The target is a MarR-family DNA-binding transcriptional regulator from Alphaproteobacteria, or possibly one domain of it. The site is a largely helical surface, with adjoining loops and strands, that mixes charged, polar and hydrophobic side chains.

Target sequence: MIIENKRYALHDSIGYQATLTSRAFERRLEEGLRKLGLSRLGWCVLLAIGEEKRESPSEIASFIGVDRTATSRALKVMEANGLLTRAESHEDARRTDVALTPSGANLLTRAIAVARENSAHFNGKLRDDEKTKLSELLGKLRAGEDDSLLTNF

Starting antibody Fv: VH: QVHLQQSGAELLRPGTSVKMSCKASGYTSNFGLDGWTKQRPGHGLEWIGDIALFNGRTNYNEKFKGKATLTADKSSSTAYMQFSSLTSEDSAIYYCAREGDGPPELEITTYWGQGTSVTVSS VL: DIILTQDELSNPVTSGESVSISCRSSKSLLDDDGDILLNWFLQRPGQSPQLLIYLDPDDSSGVSDRFSGSGSGTDFTLEISRVKAEDVGVYYCQQDDVSTSTFGGGTKLEIK

The predicted pose of the binder on its target:
Amino acid sequence: MIIENKRYALHDSIGYQATLTSRAFERRLEEGLRKLGLSRLGWCVLLAIGEEKRESPSEIASFIGVDRTATSRALKVMEANGLLTRAESHEDARRTDVALTPSGANLLTRAIAVARENSAHFNGKLRDDEKTKLSELLGKLRAGEDDSLLTNF
Amino acid sequence: QVHLQQSGAELLRPGTSVKMSCKASGYTSNFGLDGWTKQRPGHGLEWIGDIALFNGRTNYNEKFKGKATLTADKSSSTAYMQFSSLTSEDSAIYYCAREGDGPPELEITTYWGQGTSVTVSS
Amino acid sequence: DIILTQDELSNPVTSGESVSISCRSSKSLLDDDGDILLNWFLQRPGQSPQLLIYLDPDDSSGVSDRFSGSGSGTDFTLEISRVKAEDVGVYYCQQDDVSTSTFGGGTKLEIK
Repeated sequence: MIIENKRYALHDSIGYQATLTSRAFERRLEEGLRKLGLSRLGWCVLLAIGEEKRESPSEIASFIGVDRTATSRALKVMEANGLLTRAESHEDARRTDVALTPSGANLLTRAIAVARENSAHFNGKLRDDEKTKLSELLGKLRAGEDDSLLTNF
Repeated sequence: QVHLQQSGAELLRPGTSVKMSCKASGYTSNFGLDGWTKQRPGHGLEWIGDIALFNGRTNYNEKFKGKATLTADKSSSTAYMQFSSLTSEDSAIYYCAREGDGPPELEITTYWGQGTSVTVSS
Repeated sequence: DIILTQDELSNPVTSGESVSISCRSSKSLLDDDGDILLNWFLQRPGQSPQLLIYLDPDDSSGVSDRFSGSGSGTDFTLEISRVKAEDVGVYYCQQDDVSTSTFGGGTKLEIK
């Protein structure tokens, strides 16, 4: 008796499907951010400072998951464009604190609106009970996994 | 893919001005910097200055203040450099360069144009 | 004012060998956060400069695995392993500060 095919079917795996879904979300988000003239890295930096209240270059790099030097380059470019300021820390003169300017905060507000529209586009494909269930199931899949892998992106 | 296209070669007389351009195509951020570099024949690279594309803020090497003028048109993703009061010392290749956009893996690189050759002769 | 000094290589390099290119700064490049922004470029004959050392590991050009940078506040080194014919050109270090940028004088690499 011949047993049915036992090979691994990549496209049927939940892990692969989750990867494809994440890529679809991100691609559409990037298209929306491009209309604001904002790169993915610029979006991550604005979010880290303005929403997640990361004030130091090290904290920003850690939140984004990008190395320290790439973060420093992004901050210098964004400061030159008037989106943020870099100043000596009041609490430690050997530290640099980063804050958004009014222009940077305004851009972040518009970028968040793009992100919310993107989320609504995909979530609108699901009923409310399906969204609740999907969230629950995704949480079950991550349960017990190393928390150091659960970074902000 | 980001590509920087610079304007064509210029043959100019002393005392005149030249304005050269650098147009980006691809996914370049409006919030980047466009930098300019001079290279005379047989010589190294010399930084002239840069311009912040969103707000037009400029920084110049002191040697080029009053000589170079940087401007940008963010709607066309184009930066410009104007050199005034040309002399034979201005005969060089002029490069523009920009930082590129990356995916969430957050690659940052510098893209260079092909260079604009400027020859100043009497 | 920052001056970057690069030494000449004393001899052409044999293909397959390793070579070190130095860059020395007149002032410390270490900022208040402990960061150093020093770049290395290669300009091959007849071409525009090309960035060699950048911190993003996604290198679509495929040149980063043989190149490594190191250094401290004033002394920096670019190591090139298994030198190939395509490595011929002039290597520039660059200091990339918020308000200014400065290139070294360049180091020409030749293969015998």

Numbering is sequential along each chain. Binder residues are marked VH or VL, and unmarked residues belong to the target. All structures and binding changes here come from computational prediction, and none has been measured.

## Candidate 1

With VH L33F and VH L53A, the antibody is likely a much poorer binder than the starting design. VH Leu33 originally grazes Val77 and Ala80, and VH Leu53 makes a backbone hydrogen bond with Asn81. The variant has no reliable pose, so the cause is unclear. Neither mutation is kept.

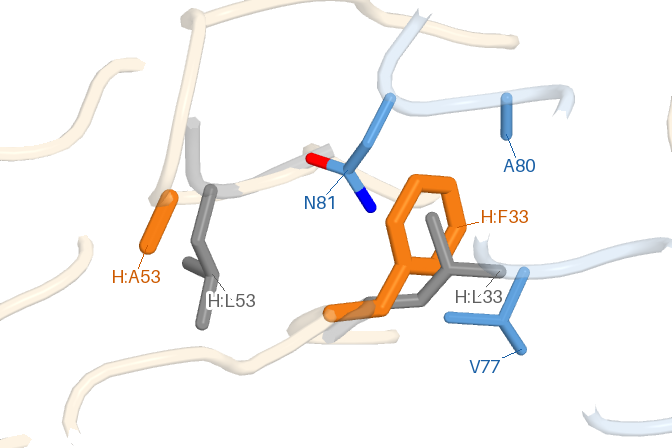
VH L33F and L53A, laid onto the earlier pose beside Val77, Ala80 and Asn81, with old side chains gray, new ones orange and target residues blue. Each close-up shows one of several predicted models, with close polar atoms joined by dashes; the text goes by what most predictions agree on, which may be fewer bonds.

## Candidate 2

VH F31L with VH R57Y is expected to weaken binding. In the starting design, the VH Phe31 backbone hydrogen-bonds to Asn81, and VH Arg57 rests against Ala80. The variant cannot be placed with confidence, and the effects of losing a ring and losing a charge cannot be separated. Both mutations are dropped.

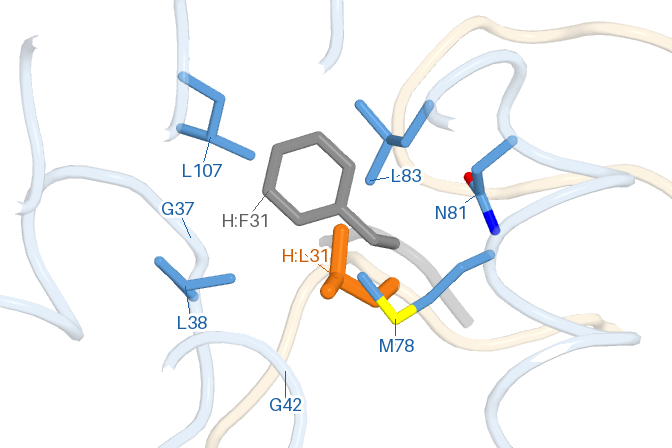
VH F31L near Gly37, Leu38, Met78, Asn81 and Leu83.

## Candidate 3

The predicted effect of VL D96S with VL V98P is detrimental. Both original residues meet Lys76, VL Asp96 only lightly and VL Val98 through packing. Removing an acid near a lysine could be costly, as could constraining the loop with proline, but the new pose is too uncertain to tell. The starting design stays.

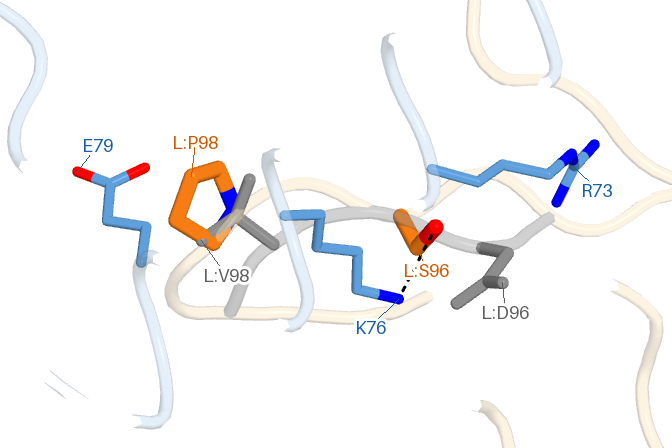
VL D96S and V98P near Arg73, Lys76 and Glu79.

## Candidate 4

Computationally, the binder carrying VH R57W and VL D56E compares very unfavorably with the starting design. A bulky ring replaces the arginine lying against Ala80, while VL Asp56, in marginal contact with Asp67, becomes a longer acid. No dependable pose emerges to explain the loss, and the pair is discarded.

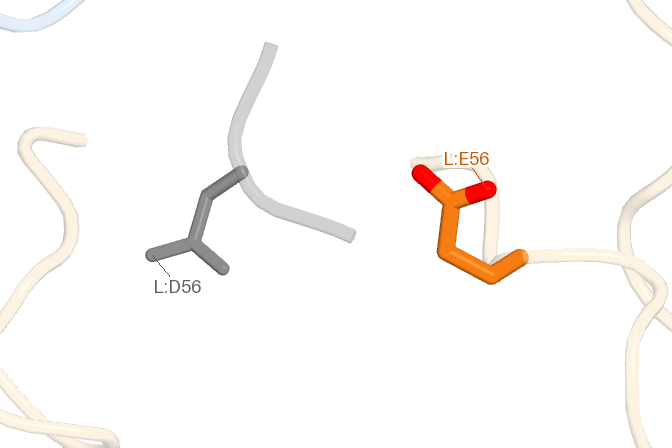
VL D56E laid onto the earlier pose, with no target residue close enough to be drawn.

## Candidate 5

The VH R57Y change alone is predicted to hurt binding severely and is not kept. Again the pose is unresolved, but this time a single mutation is responsible. All three candidates with an aromatic here fare poorly, suggesting that the surface around Ala80 prefers the flexible, positively charged arginine.

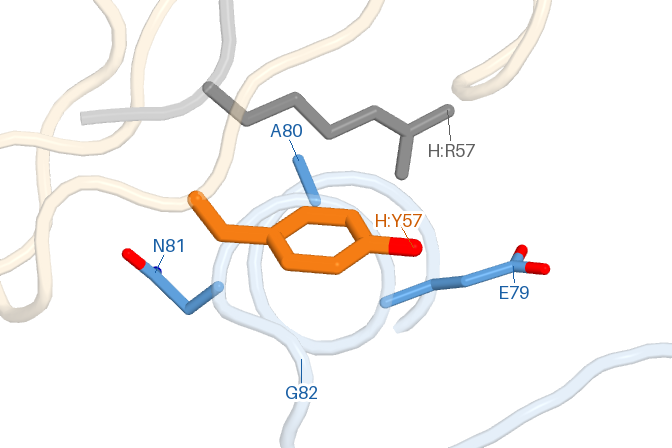
VH R57Y near Glu79, Ala80, Asn81 and Gly82.

## Candidate 6

If the binder is given VH A52F and VL Y54F, it will likely bind much worse. VH Ala52 sits against Ala80 and Asn81, where a phenyl ring may not fit. VL Tyr54, a framework residue lying against Arg73, loses its hydroxyl. Without a trustworthy pose neither can be singled out, and the starting design remains the best so far.

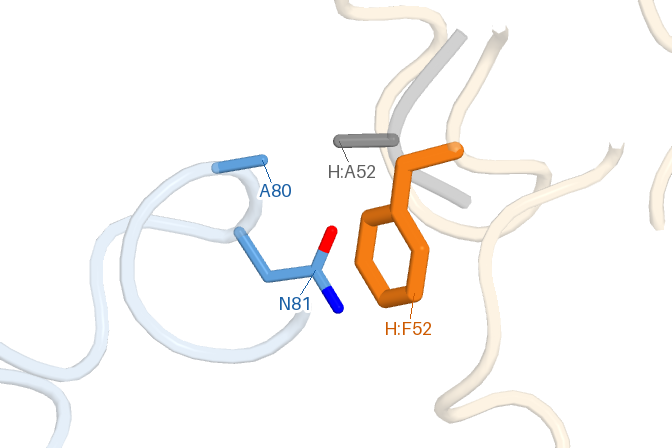
VH A52F beside Ala80 and Asn81.

## Candidate 7

With VH D101L and VL D32K, the antibody is likely a better binder than the best design so far. VH Asp101 only brushes Ser39, whereas the leucine packs against Leu41, Ala74 and Met78, although VH Ile108 loses its own contact with Leu41. VL Asp32 grazes Arg94, while the lysine forms a salt bridge with Glu88 and a hydrogen bond to the Ala93 backbone.

Covering a hydrophobic patch and pairing opposite charges are both plausible sources of the gain. The two mutations are carried forward together.

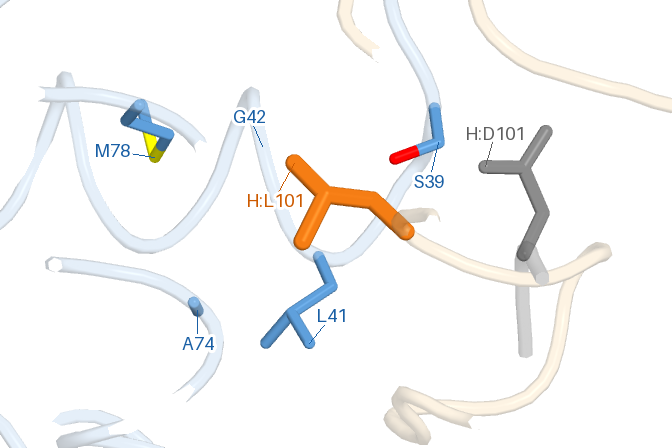
VH D101L among Ser39, Leu41, Ala74 and Met78, with the earlier binder laid onto the new pose.

## Candidate 8

VH A52S is expected to weaken binding greatly. The serine gains a hydrogen bond to Asn81 in place of alanine's packing on Ala80 and Asn81. Meanwhile, VH Asn30 loses its packing and backbone hydrogen bond with Gly37, and VH Gly32 loses its backbone bond to Asn81. One new polar contact apparently cannot repay the disturbance to CDR-H1. Together with candidate 6, this suggests a position that needs to be small and nonpolar, and the alanine stays.

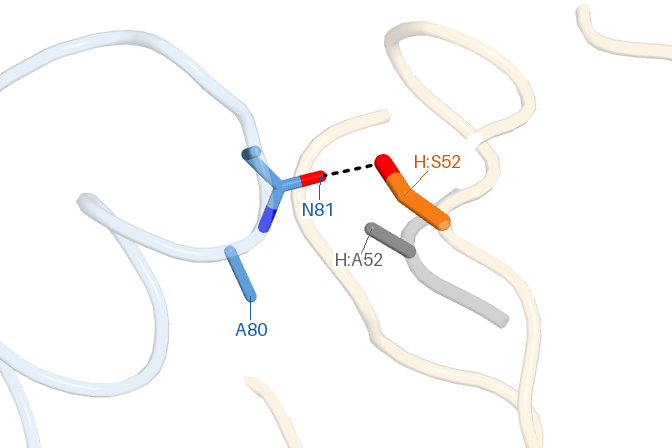
VH A52S beside Ala80 and Asn81.

## Candidate 9

The predicted effect of VH L106F with VL L37W is favorable. The phenylalanine keeps the leucine's contacts with Arg40, Leu41 and Val66 and also reaches Cys44. The tryptophan keeps those with Arg73 and Lys76 and adds Ser72. Broad rings can lie along the long side chains of arginine and lysine, and the added coverage may outweigh two drawbacks: VL Asp56 approaches the like-charged Asp67, and VL Tyr54 leaves Thr69. Both mutations join the best design so far, with their separate contributions unknown.

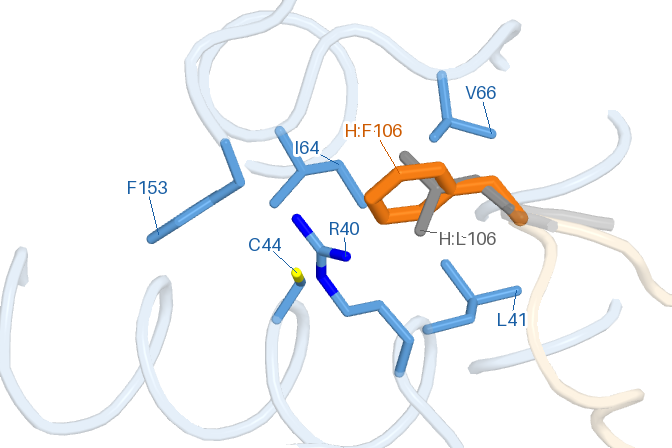
VH L106F near Arg40, Leu41, Cys44 and Val66.

## Candidate 10

Computationally, the binder carrying VH L53Q and VL D35W binds comparably to the best design so far. VH Gln53 preserves the bond to Asn81, which uses the backbone. VL Asp35 gives up a salt bridge with Arg68 and a hydrogen bond to Ser72, while the tryptophan packs on both and on Thr69. VL Tyr54 displaces VL Asp56 at Thr69, and that acid no longer sits close to Asp67. Gains and losses seem to cancel, and neither mutation is adopted.

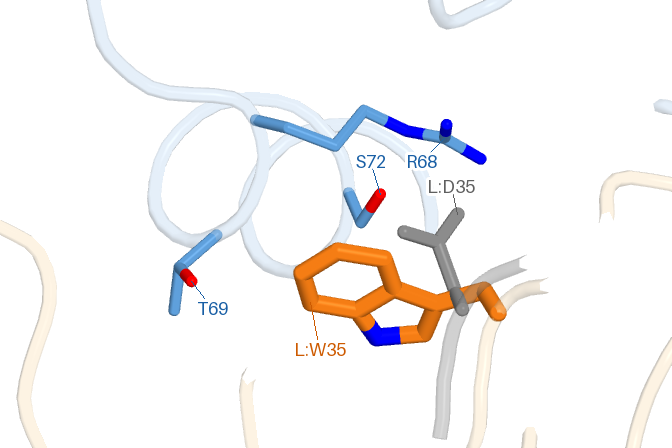
VL D35W beside Arg68, Thr69 and Ser72.

## Candidate 11

The combination of VH P104T and VL W37Q is predicted to hurt binding badly. VH Pro104 has only faint contacts with Glu30 and Arg40, and the threonine retains the first. The glutamine merely brushes Ser72, where the tryptophan covers Ser72, Arg73 and Lys76, and VL Asp33 loses a hydrogen bond to Thr96. Lost packing is the more visible explanation, though removing proline could also loosen CDR-H3. Both mutations are dropped.

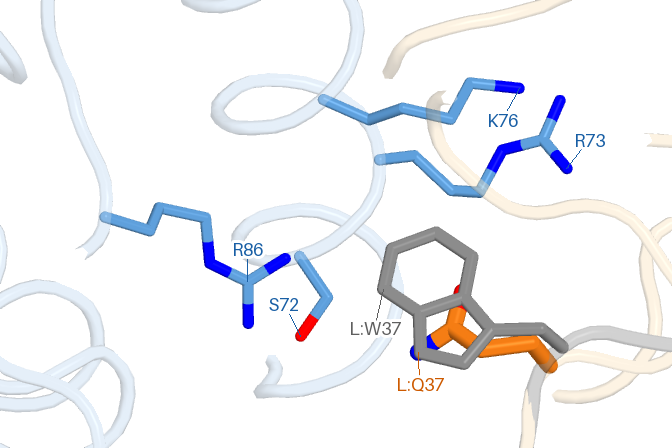
VL W37Q near Ser72, Arg73, Lys76 and Arg86.

## Candidate 12

If the binder is given VH E99L, it will likely bind no differently. In the best design so far, VH Glu99 forms a salt bridge with Lys76 and packs on Val77. The leucine forfeits the bridge but contacts Arg73 as well as Val77. VL Asp96 gains a backbone hydrogen bond with Lys76, and VH Ile108 leaves Val77. The salt bridge therefore appears replaceable in this setting, but with no gain the glutamate stays.

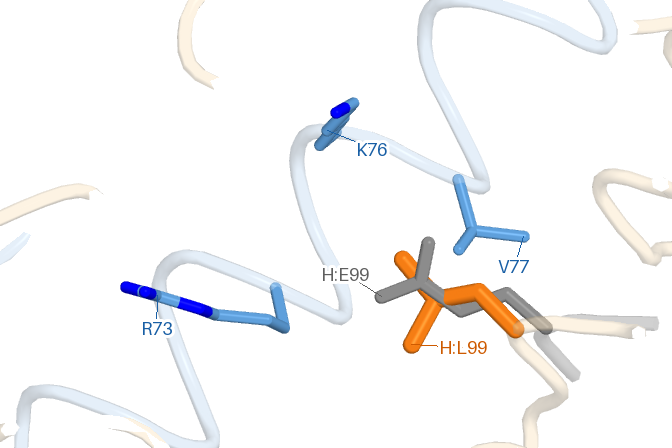
VH E99L beside Arg73, Lys76 and Val77.

## Candidate 13

With VH F54R and VL Y54R, the antibody is likely a poorer binder than the best design so far. VH Arg54 keeps the phenylalanine's backbone bond and packing with Asn81 and adds Leu83. VL Arg54 touches Thr69 and, like the tyrosine, Arg73, but now brings two positive charges together. VL Asn39 loses its hydrogen bond to Arg73, and VH Glu99 its bridge to Lys76, although VL Asp96 gains a backbone bond to that lysine. Repulsion is a plausible but unisolated cause, and neither mutation is kept.

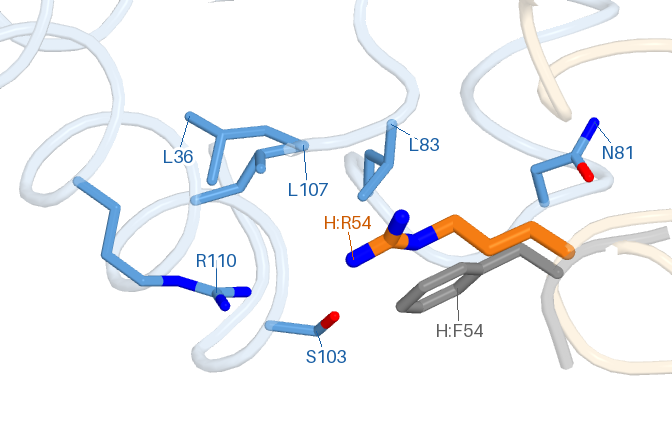
VH F54R near Leu36, Asn81, Leu83 and Leu107.

## Candidate 14

VH F54L is expected to improve binding. The leucine preserves both interactions with Asn81 and adds packing on Leu83. Nearby, VH Phe31 trades its Gly37 contact and its backbone bond to Asn81 for packing on Met78. VH Leu101 gains a backbone bond to Ser39, though VH Glu105 comes close to the like-charged Glu30.

Arginine also reaches Leu83 in candidate 13, so that contact may not be the whole explanation. A compact nonpolar side chain perhaps lets the neighboring loops settle better. The mutation is carried forward.

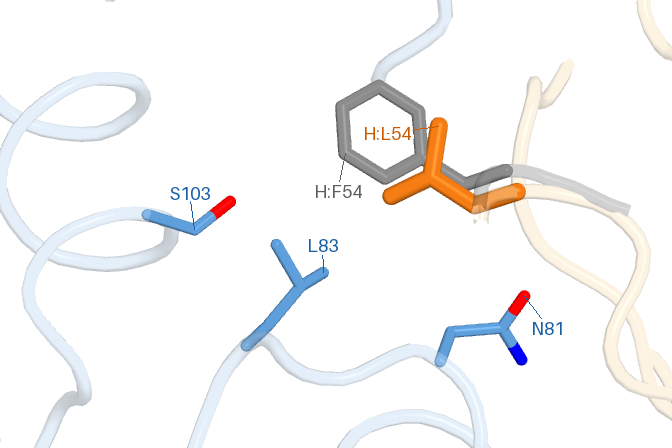
VH F54L beside Asn81, Leu83 and Ser103.

## Candidate 15

The predicted effect of VH E99L with VL S101Y is detrimental. The leucine again gives up the Lys76 salt bridge, and this time packs only on Val77. VL Ser101 has no stable target contact, while the tyrosine hydrogen-bonds to Lys76. VL Asp96 gains bonds with Arg73 and Lys76, and at Thr69 a hydrogen bond from VL Asp56 gives way to packing by VL Tyr54.

These contacts do not readily explain the decline. The earlier neutrality of VH E99L casts suspicion on VL S101Y, but the background has changed since then. Neither is kept.

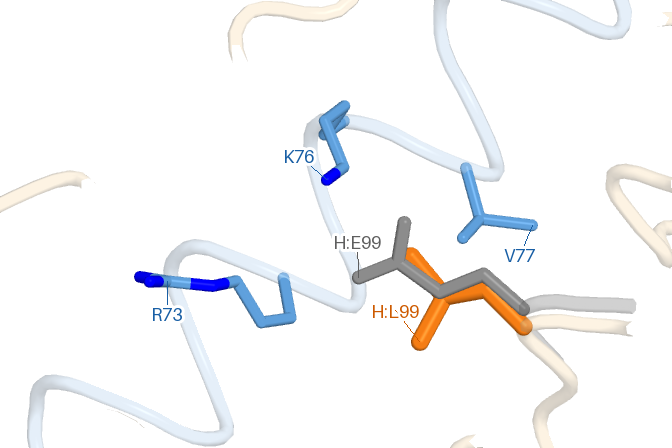
VH E99L near Arg73, Lys76 and Val77.

## Candidate 16

Computationally, the binder carrying VH T28S and VL Y54E compares very unfavorably with the best design so far. The serine loses the threonine's packing on Arg34. The glutamate still lies against Arg73 but forms no salt bridge with it. VH Phe31 leaves Met78 and VH Leu101 leaves Val77. This lost packing may outweigh the restored bonds from VH Phe31 to Asn81 and from VL Lys32 to Glu88, and the relief of repulsion at Glu30. Both mutations are dropped.

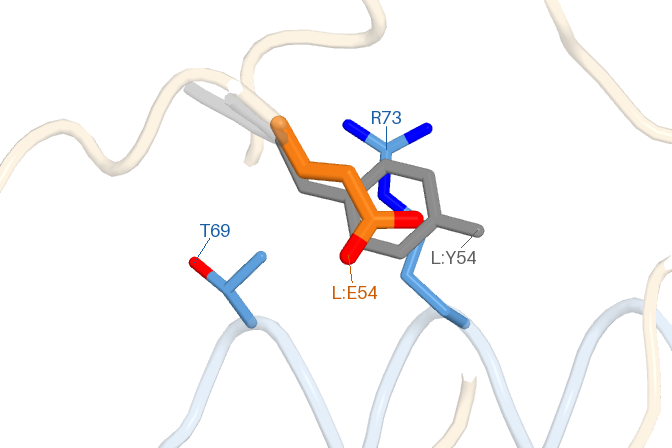
VL Y54E beside Thr69 and Arg73.

## The final design

Candidate 14 is the best design overall, with a confidently modelled interface and far better predicted binding than the start. It carries VH F54L, D101L and L106F, and VL D32K and L37W.

Final sequence: VH: QVHLQQSGAELLRPGTSVKMSCKASGYTSNFGLDGWTKQRPGHGLEWIGDIALLNGRTNYNEKFKGKATLTADKSSSTAYMQFSSLTSEDSAIYYCAREGLGPPEFEITTYWGQGTSVTVSS VL: DIILTQDELSNPVTSGESVSISCRSSKSLLDKDGDIWLNWFLQRPGQSPQLLIYLDPDDSSGVSDRFSGSGSGTDFTLEISRVKAEDVGVYYCQQDDVSTSTFGGGTKLEIK

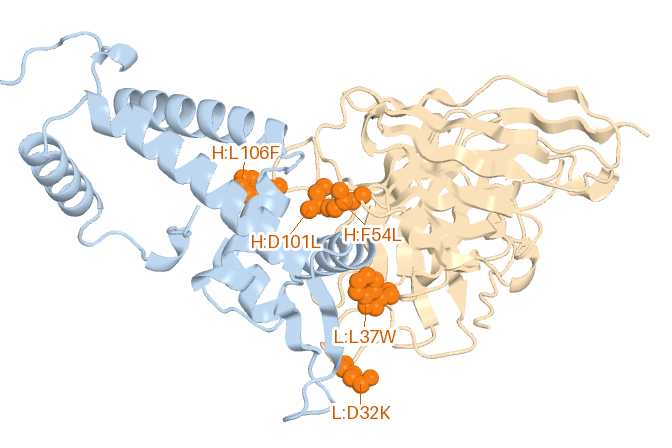
The final complex, with the target pale blue, the binder pale orange and side chains that differ from the start as orange spheres.

## What the target wants from a binder

The predictions favor hydrophobic side chains in CDR-H3: leucine at VH 101 against Leu41, Ala74, Val77 and Met78, and phenylalanine at VH 106 against Arg40, Leu41, Cys44 and Val66. They also favor tryptophan at VL 37 across Ser72, Arg73 and Lys76. Each arrived with a second mutation, as did VL Lys32, whose salt bridge is absent from the final model.

Around Ala80 and Asn81, they favor a close fit that preserves the backbone hydrogen bonds of CDR-H1 and CDR-H2. Single mutations support alanine at VH 52, leucine at VH 54 and arginine at VH 57. VL Asp33 holds Thr96 through hydrogen bonds, while the acids at VH 99 and VL 35, paired with Lys76 and Arg68, appear more negotiable.

The predictions argue against serine or bulk at VH 52, aromatics at VH 57, and giving up packing at VL 37 or VH 28. Every replacement of VL Tyr54 also fares poorly, though none is tested alone. On this target, an added hydrogen bond or salt bridge is not expected to help if it costs the surrounding fit.